# Mutating a nanobody against a Variovorax DUF2591 protein

A tryptophan, with its broad aromatic ring, sits on a strand of the target, a DUF2591 domain-containing protein from Variovorax. Around it lie a short loop and strands bearing both hydrophobic and charged side chains.

Target sequence: MRVSEVNGAELDYWVARALGMMPTILRPQGRPSCFVIPAKREAFSFAPSSMWSDGGPIIDRERISFRWDGFGATRWCIAVKQGFRTVEANGETLLVAAMRAVVIDQFGDLELHPVKLPREGSY

Starting nanobody: EVQLVESGGGLVQAGESLRLSCAASGSIAGATLAGWYRQPPGKQREGVAAINSQGITDYAESVKGRFAISKANAKNTVYLQMNSLRPEDTAVYYCKVRIRGVVYWGQGTQVTVSS

Backbone model:
Amino acid sequence: MRVSEVNGAELDYWVARALGMMPTILRPQGRPSCFVIPAKREAFSFAPSSMWSDGGPIIDRERISFRWDGFGATRWCIAVKQGFRTVEANGETLLVAAMRAVVIDQFGDLELHPVKLPREGSY
Amino acid sequence: EVQLVESGGGLVQAGESLRLSCAASGSIAGATLAGWYRQPPGKQREGVAAINSQGITDYAESVKGRFAISKANAKNTVYLQMNSLRPEDTAVYYCKVRIRGVVYWGQGTQVTVSS
């Protein structure tokens, strides 16, 4: 699975892996959600691709820049992360684009191993 | 480094169709932008159609419903299907690809539509 195809809880999982966190995916309300288990503390939800409170600090710490491309009414965001090489990613939101750039910087844009999601309807 | 080569241009009558191809010398799967631009006689270059890495497309208003952009990553090629051509579509058409912060342009292919 290419990073451009990853979204939601799976994207959040790989962001956590990219940042050296200990992620897991649970279904507390029937939907897959990413949780992070810090050392000697309770697990907490981690949704940097959809929640600004989680994604904003990552954008700041990783020094992610944005540009707008396209023309007409359909402009889209490109997130840019610079390092030894420039990494870029598209996303339907600023957070999605930024989190994809974080994942690509660490793991490359090649196929990620699929994350096994909890069974739907399990409680 | 990536080289882009356009093909498929030519002279056609109004109402006819053409398909432009832009062959890249390397992978375009990670391109955050691939697109077609055109320069009509005596005018500045303008955007025609674009596609991003997620397959989302955008078009200039003057070509919506008549032109279709696509990308075949396995063939490292970007296409522009141009239907219902009009004399005002006459231009040099350029392929553009943006990969990891670098923009590449092709040399262009002439499209001429006679009435």
């Amino acid at each position: 699975m290419r990073v451009s195809e990853v979204n939601g809880a799976e994207l959040d999982y790989w962001v956590a892996r990219a940042l050296g966190m200990m992620p897991t995916i649970l279904r507390p309300q029937g939907r897959p959600s990413c949780f992070v288990i810090p050392a000697k503390r309770e697990a907490f939800s981690f949704a940097p691709s959809s929640m600004w409170s989680d994604g904003g600090p990552i954008i700041d710490r990783e020094r992610i820049s944005f540009r707008w491309d396209g023309f007409g009414a359909t402009r889209w965001c490109i997130a840019v992360k610079q390092g030894f090489r420039t990494v870029e990613a598209n996303g339907e939101t600023l957070l999605v684009a930024a989190m994809r750039a974080v994942v690509i910087d660490q793991f490359g844009d090649l196929e990620l191993h699929p994350v096994k999601l909890p069974r739907e309807g399990s409680y | 480094e990536v080289q882009l080569v356009e093909s498929g241009g030519g002279l056609v009558q109004a109402g006819e169709s053409l398909r432009l191809s832009c062959a890249a010398s390397g992978s375009i799967a990670g391109a955050t932008l691939a697109g077609w631009y055109r320069q009509p006689p005596g005018k500045q270059r303008e955007g025609v159609a674009a596609i991003n890495s997620q397959g989302i497309t955008d078009y200039a208003e003057s070509v919506k419903g008549r032109f279709a952009i696509s990308k075949a990553n396995a063939k490292n090629t970007v296409y522009l299907q141009m239907n219902s051509l009009r004399p005002e579509d006459t231009a040099v058409y350029y392929c553009k690809v943006r990969i990891r912060g670098v923009v590449y342009w092709g040399q262009g292919t002439q499209v001429t539509v006679s009435s």

All structures and binding effects here are computed rather than measured, so they may be mistaken. Residues are numbered sequentially along each chain, not by an antibody scheme. Each variant mutates the running best nanobody and is compared with it.

## T32I+S53I+R100G

T32I+S53I+R100G is predicted to strengthen binding greatly. The starting nanobody has no reliable placement, whereas this variant rests Ile32 in CDR1 against target Trp76 and Asn90, and Ile53 in CDR2 against the same tryptophan. Gly100 in CDR3 only grazes target Glu88.

Replacing small polar side chains with hydrophobic ones plausibly suits the aromatic ring, although removing the arginine may also matter. All three mutations are carried forward.

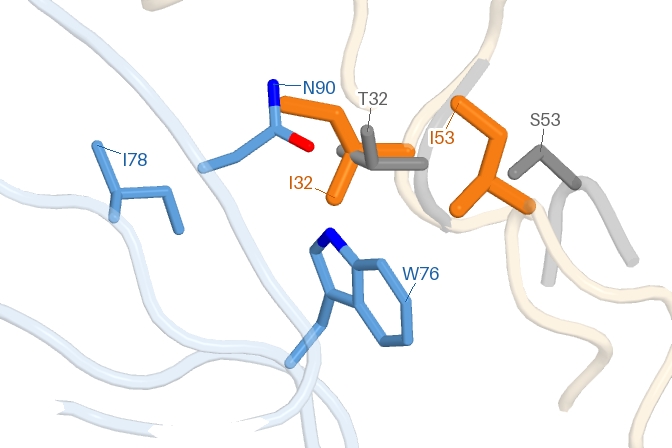
T32I and S53I near target Trp76, Ile78 and Asn90, with the old binder laid onto the new pose, old side chains gray, new ones orange and target residues blue. Throughout, dashed lines are the polar contacts of just the one model drawn; the description keeps to bonds found in a majority of the models.

## L33V+T57I+G101V

The predicted effect of L33V+T57I+G101V is negative. The binder's shorter Val33 still meets target Asp69 and Gly70, and its position 57 stays peripheral. Binder Val101 lies against target Glu88 but lacks the glycine's backbone hydrogen bond to it, one possible cost. The running best stays.

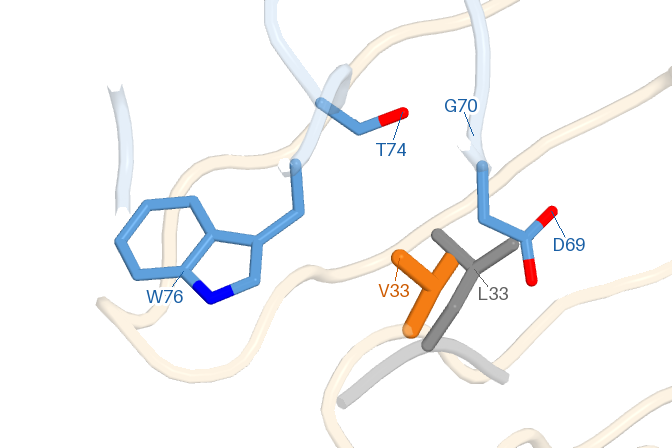
L33V beside target Asp69, Gly70, Thr74 and Trp76.

## I32V+N52T+G101Y

I32V+N52T+G101Y is expected to hurt badly. In the running best, these positions touch target Trp76 and Asn90, Thr74, and Glu88, respectively. The variant cannot be placed with confidence, so the responsible mutation is unclear, and none is kept.

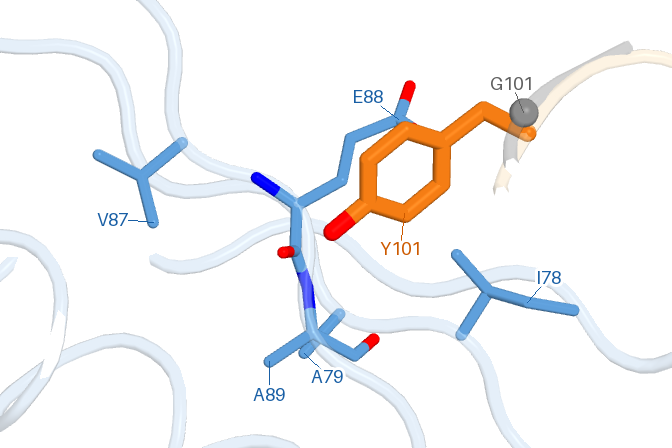
G101Y laid onto the earlier pose, near target Ile78, Val87 and Glu88.

## I56F+T57R+R98W

I56F+T57R+R98W is predicted to be strongly deleterious and is dropped. Binder Arg98 normally lies against target Ile78 and forms a salt bridge with target Asp69, which tryptophan cannot reproduce. That may explain why no dependable pose emerges, though the larger side chains near target Ala73 could contribute.

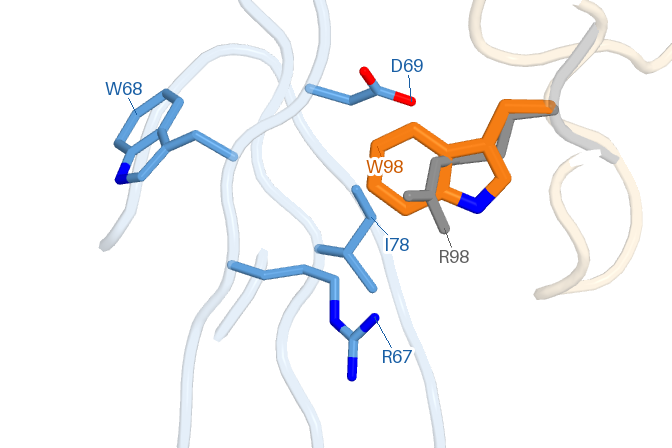
R98W laid onto the earlier pose, near target Arg67, Asp69 and Ile78.

## I32M

On its own, I32M is predicted to weaken binding sharply. Packing against target Trp76 and Asn90 gives way to an uncertain placement. Methionine is also hydrophobic, but longer and more flexible, which suggests that isoleucine's branched shape matters here. The binder keeps Ile32.

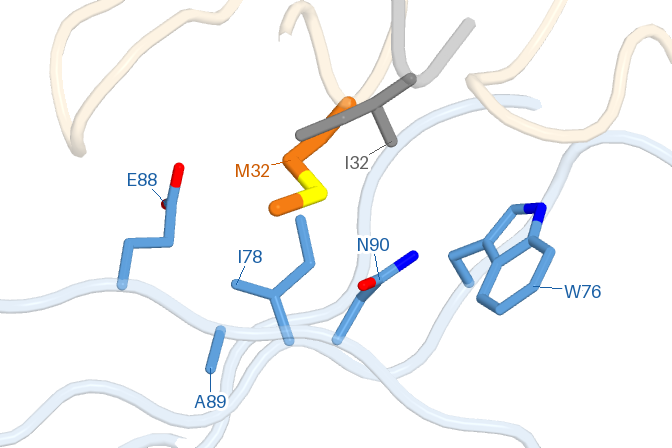
I32M beside target Trp76, Ile78 and Asn90.

## I53G+I56V+G101V

For I53G+I56V+G101V, the predicted effect is strongly negative. Binder Gly53 makes no lasting contact, and its neighbor Gln54 also leaves target Trp76. Binder Val56 still touches target Ala73, while binder Val101 again meets target Glu88 without the hydrogen bond. Uncovering the tryptophan is a likely cost, and the variant is discarded.

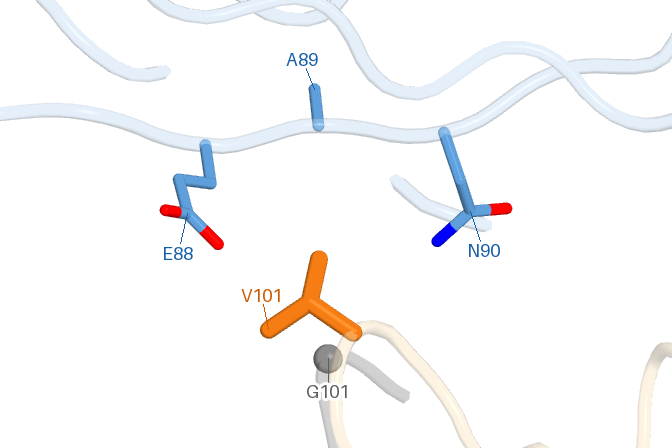
G101V near target Glu88, Ala89 and Asn90, with the old binder laid onto the new pose.

## I32R+I56A+G100A

I32R+I56A+G100A is predicted to impair binding severely, leaving no credible pose. It puts a charge where isoleucine meets target Trp76, trims the side chain on target Ala73 and adds a methyl group near target Glu88. The charge is a reasonable suspect, but is not tested alone. The running best is unchanged.

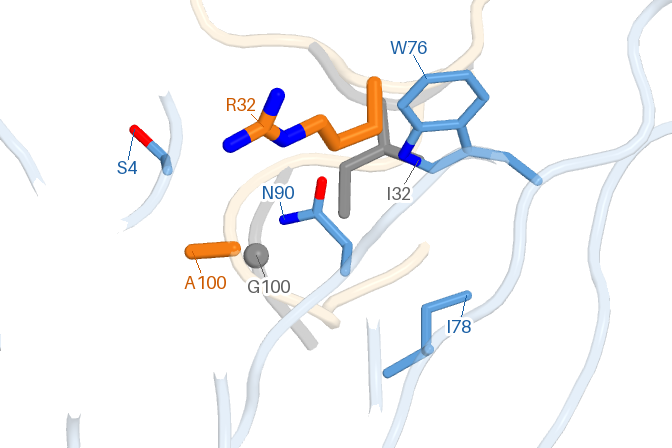
I32R and G100A laid onto the earlier pose, near target Trp76, Ile78 and Asn90.

## G101M

G101M is expected to hurt. Methionine reaches target Ile78, Glu88 and Asn90, but the backbone hydrogen bond to that glutamate disappears. The extra packing apparently fails to compensate, so glycine stays.

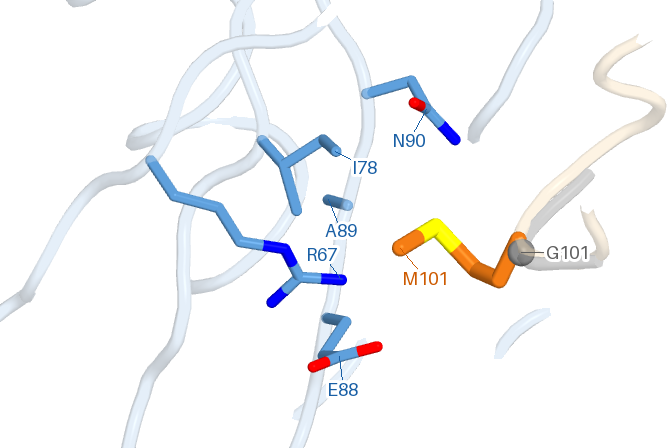
G101M near target Ile78, Glu88 and Asn90, with the old binder laid onto the new pose.

## Q54V

Q54V is predicted to improve binding. Both side chains lie against target Trp76, so the gain probably reflects the character of the contact: compact, nonpolar valine may suit the ring better than flexible, polar glutamine. Val54 joins the running best.

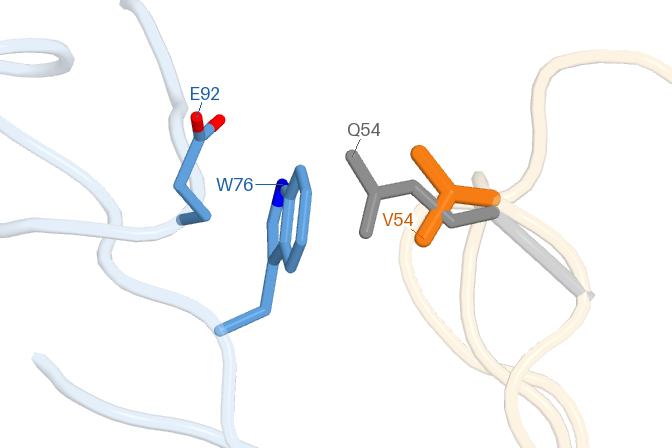
Q54V beside target Trp76 and Glu92.

## N52L+G100N+G101E

N52L+G100N+G101E has a large negative predicted effect and is set aside. Binder Asn52 hydrogen-bonds to the backbone of target Thr74, which a leucine side chain cannot do. The new glutamate might also repel target Glu88. With no trustworthy pose for the variant, both explanations are tentative.

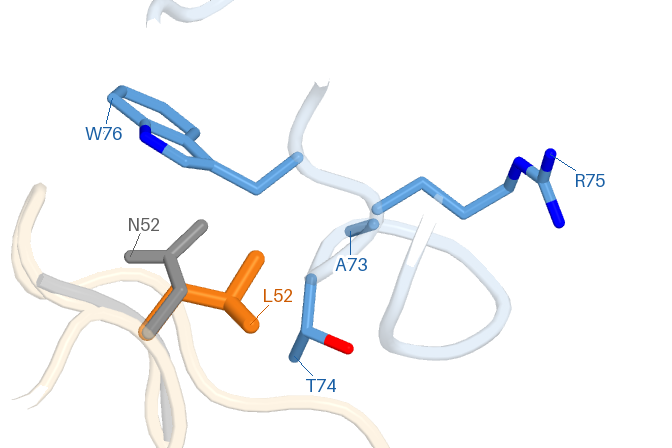
N52L laid onto the earlier pose, near target Ala73, Thr74, Arg75 and Trp76.

## L33P+I51V+G101A

L33P+I51V+G101A is predicted to weaken binding. The mutated positions keep their contacts: packing with target Asp69 and Gly70, a slight touch on target Thr74, and the backbone hydrogen bond to target Glu88. However, binder Ile32 loses target Asn90, perhaps because the adjacent proline reshapes CDR1. The running best stands.

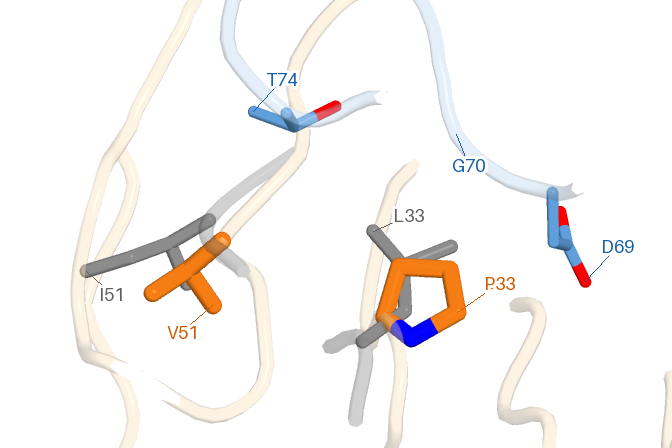
L33P and I51V beside target Asp69, Gly70 and Thr74.

## I32N+I51F+D58S

I32N+I51F+D58S is expected to hurt greatly, and its placement is unresolved. A polar amide replaces the isoleucine on target Trp76, and a bulky ring enters near target Thr74. The binder also gives up Asp58, which hydrogen-bonds to the backbone of target Ala73. Any of these could be costly, and none is retained.

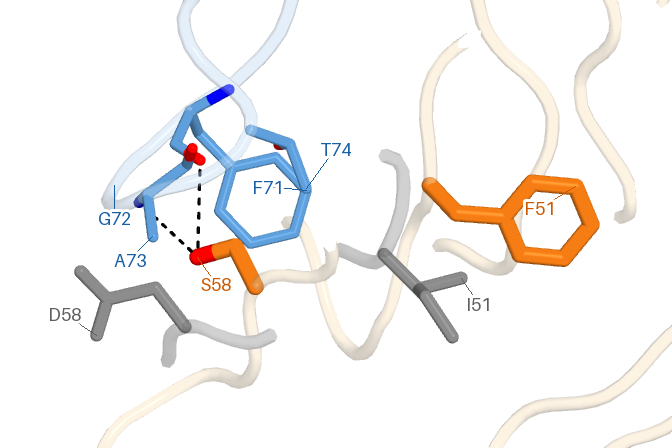
D58S and I51F beside target Phe71, Gly72, Ala73 and Thr74.

## I53V+D58Y+R98D

The prediction for I53V+D58Y+R98D is strongly deleterious, with no convincing pose. Reversing the charge at binder position 98 would turn attraction to target Asp69 into repulsion. The other mutations may disturb packing with target Trp76 and the hydrogen bond to target Ala73. The variant is dropped.

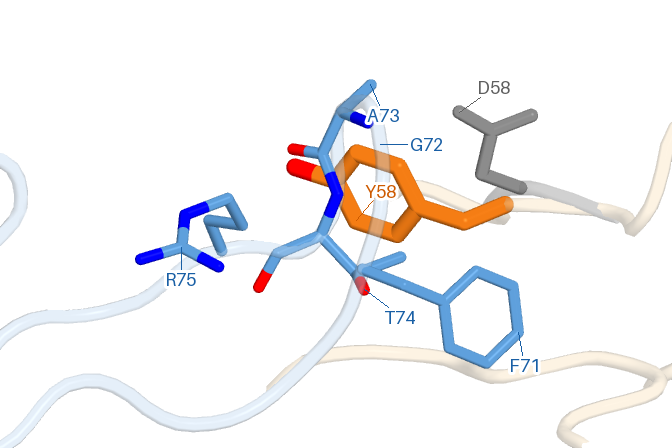
D58Y laid onto the earlier pose, near target Phe71, Ala73 and Thr74.

## L33K+T57P+R98L

L33K+T57P+R98L is predicted to impair binding greatly and is not kept. Leucine cannot form the arginine's salt bridge to target Asp69, and a lysine at binder position 33, beside that aspartate in the running best, does not rescue the variant. Proline may also strain CDR2. Without a reliable pose, these remain guesses.

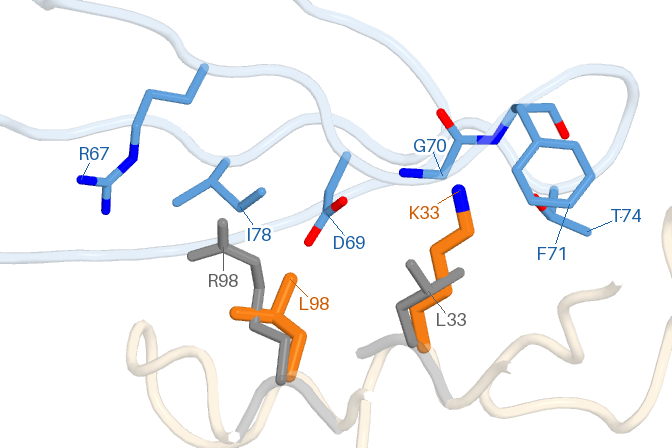
L33K and R98L laid onto the earlier pose, near target Asp69, Gly70 and Ile78.

## I32L+Y59G+R98G

With I32L+Y59G+R98G, the predicted effect is strongly negative and the pose is uncertain. Binder Tyr59 only brushes target Phe71, so reshaping the side chain on target Trp76 and deleting the arginine paired with target Asp69 seem likelier causes. The running best remains.

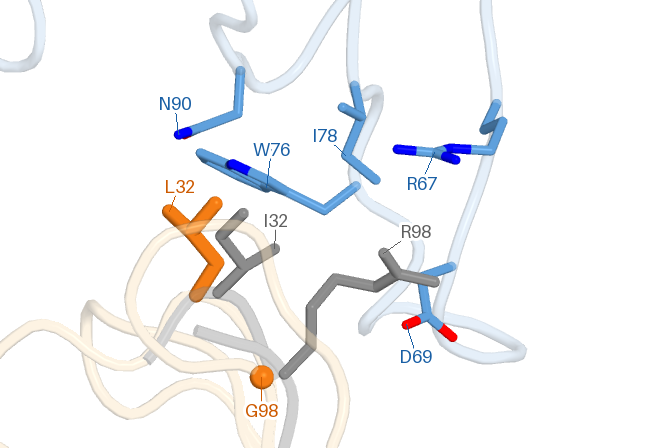
I32L and R98G laid onto the earlier pose, near target Asp69, Trp76, Ile78 and Asn90.

## I56T+T57I+G101I

I56T+T57I+G101I is predicted to be beneficial. Binder Thr56 keeps the contact with target Ala73, and binder Ile57 just grazes target Thr74. Unlike valine or methionine, isoleucine at binder position 101 both packs against target Glu88 and preserves the backbone hydrogen bond. Binder Arg98 also no longer sits close to the like charge of target Arg67.

Either change could help, though no single mutation can be credited. All three are carried forward.

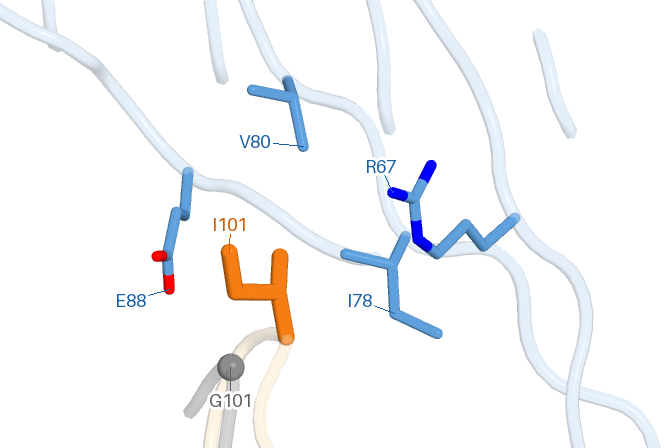
G101I beside target Arg67, Ile78, Val80 and Glu88.

## I32L+L33R+A50G

I32L+L33R+A50G is predicted to weaken binding severely and is discarded. In the running best, these positions meet target Trp76, Ile78 and Asn90; Asp69 and Gly70; and Phe71 and Thr74, respectively. Altering all these nonpolar side chains together may explain why the variant finds no clear placement.

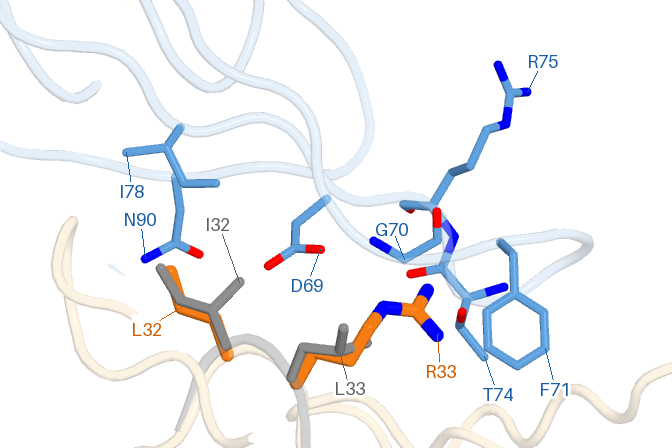
I32L and L33R laid onto the earlier pose, near target Asp69, Gly70, Ile78 and Asn90.

## The resulting design and what the target wants

The overall best carries T32I+S53I+Q54V+I56T+T57I+R100G+G101I. It is predicted to bind far better than the start, with moderate confidence in the modelled interface.

Final nanobody: EVQLVESGGGLVQAGESLRLSCAASGSIAGAILAGWYRQPPGKQREGVAAINIVGTIDYAESVKGRFAISKANAKNTVYLQMNSLRPEDTAVYYCKVRIGIVVYWGQGTQVTVSS

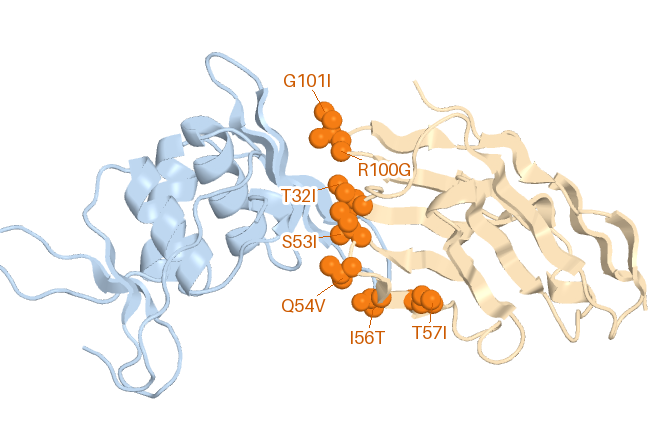
The final complex, with the target pale blue, the binder pale orange and side chains that differ from the start as orange spheres.

The predictions favor branched hydrophobic side chains around target Trp76, supplied by binder Ile32, Ile53 and Val54. Single mutations support isoleucine over methionine at position 32 and valine over glutamine at position 54.

At target Asp69, they favor positive charge: binder Lys96, which is never mutated, and Arg98 form salt bridges, with binder Leu33 packed alongside. On the target loop, binder Asn52 and Asp58 offer polar groups to the backbone of target Thr74 and Ala73. Binder Thr56 rests on that alanine, and binder Tyr37 and Ala50 cover target Phe71. At binder position 101, the favored design combines packing with a backbone hydrogen bond to target Glu88.

The predictions argue against replacing binder Ile32 or Arg98, stripping side chains from around the tryptophan, or trading hydrogen bonds for bulk. Most of these warnings come from combined mutations, so they are less certain for any one position.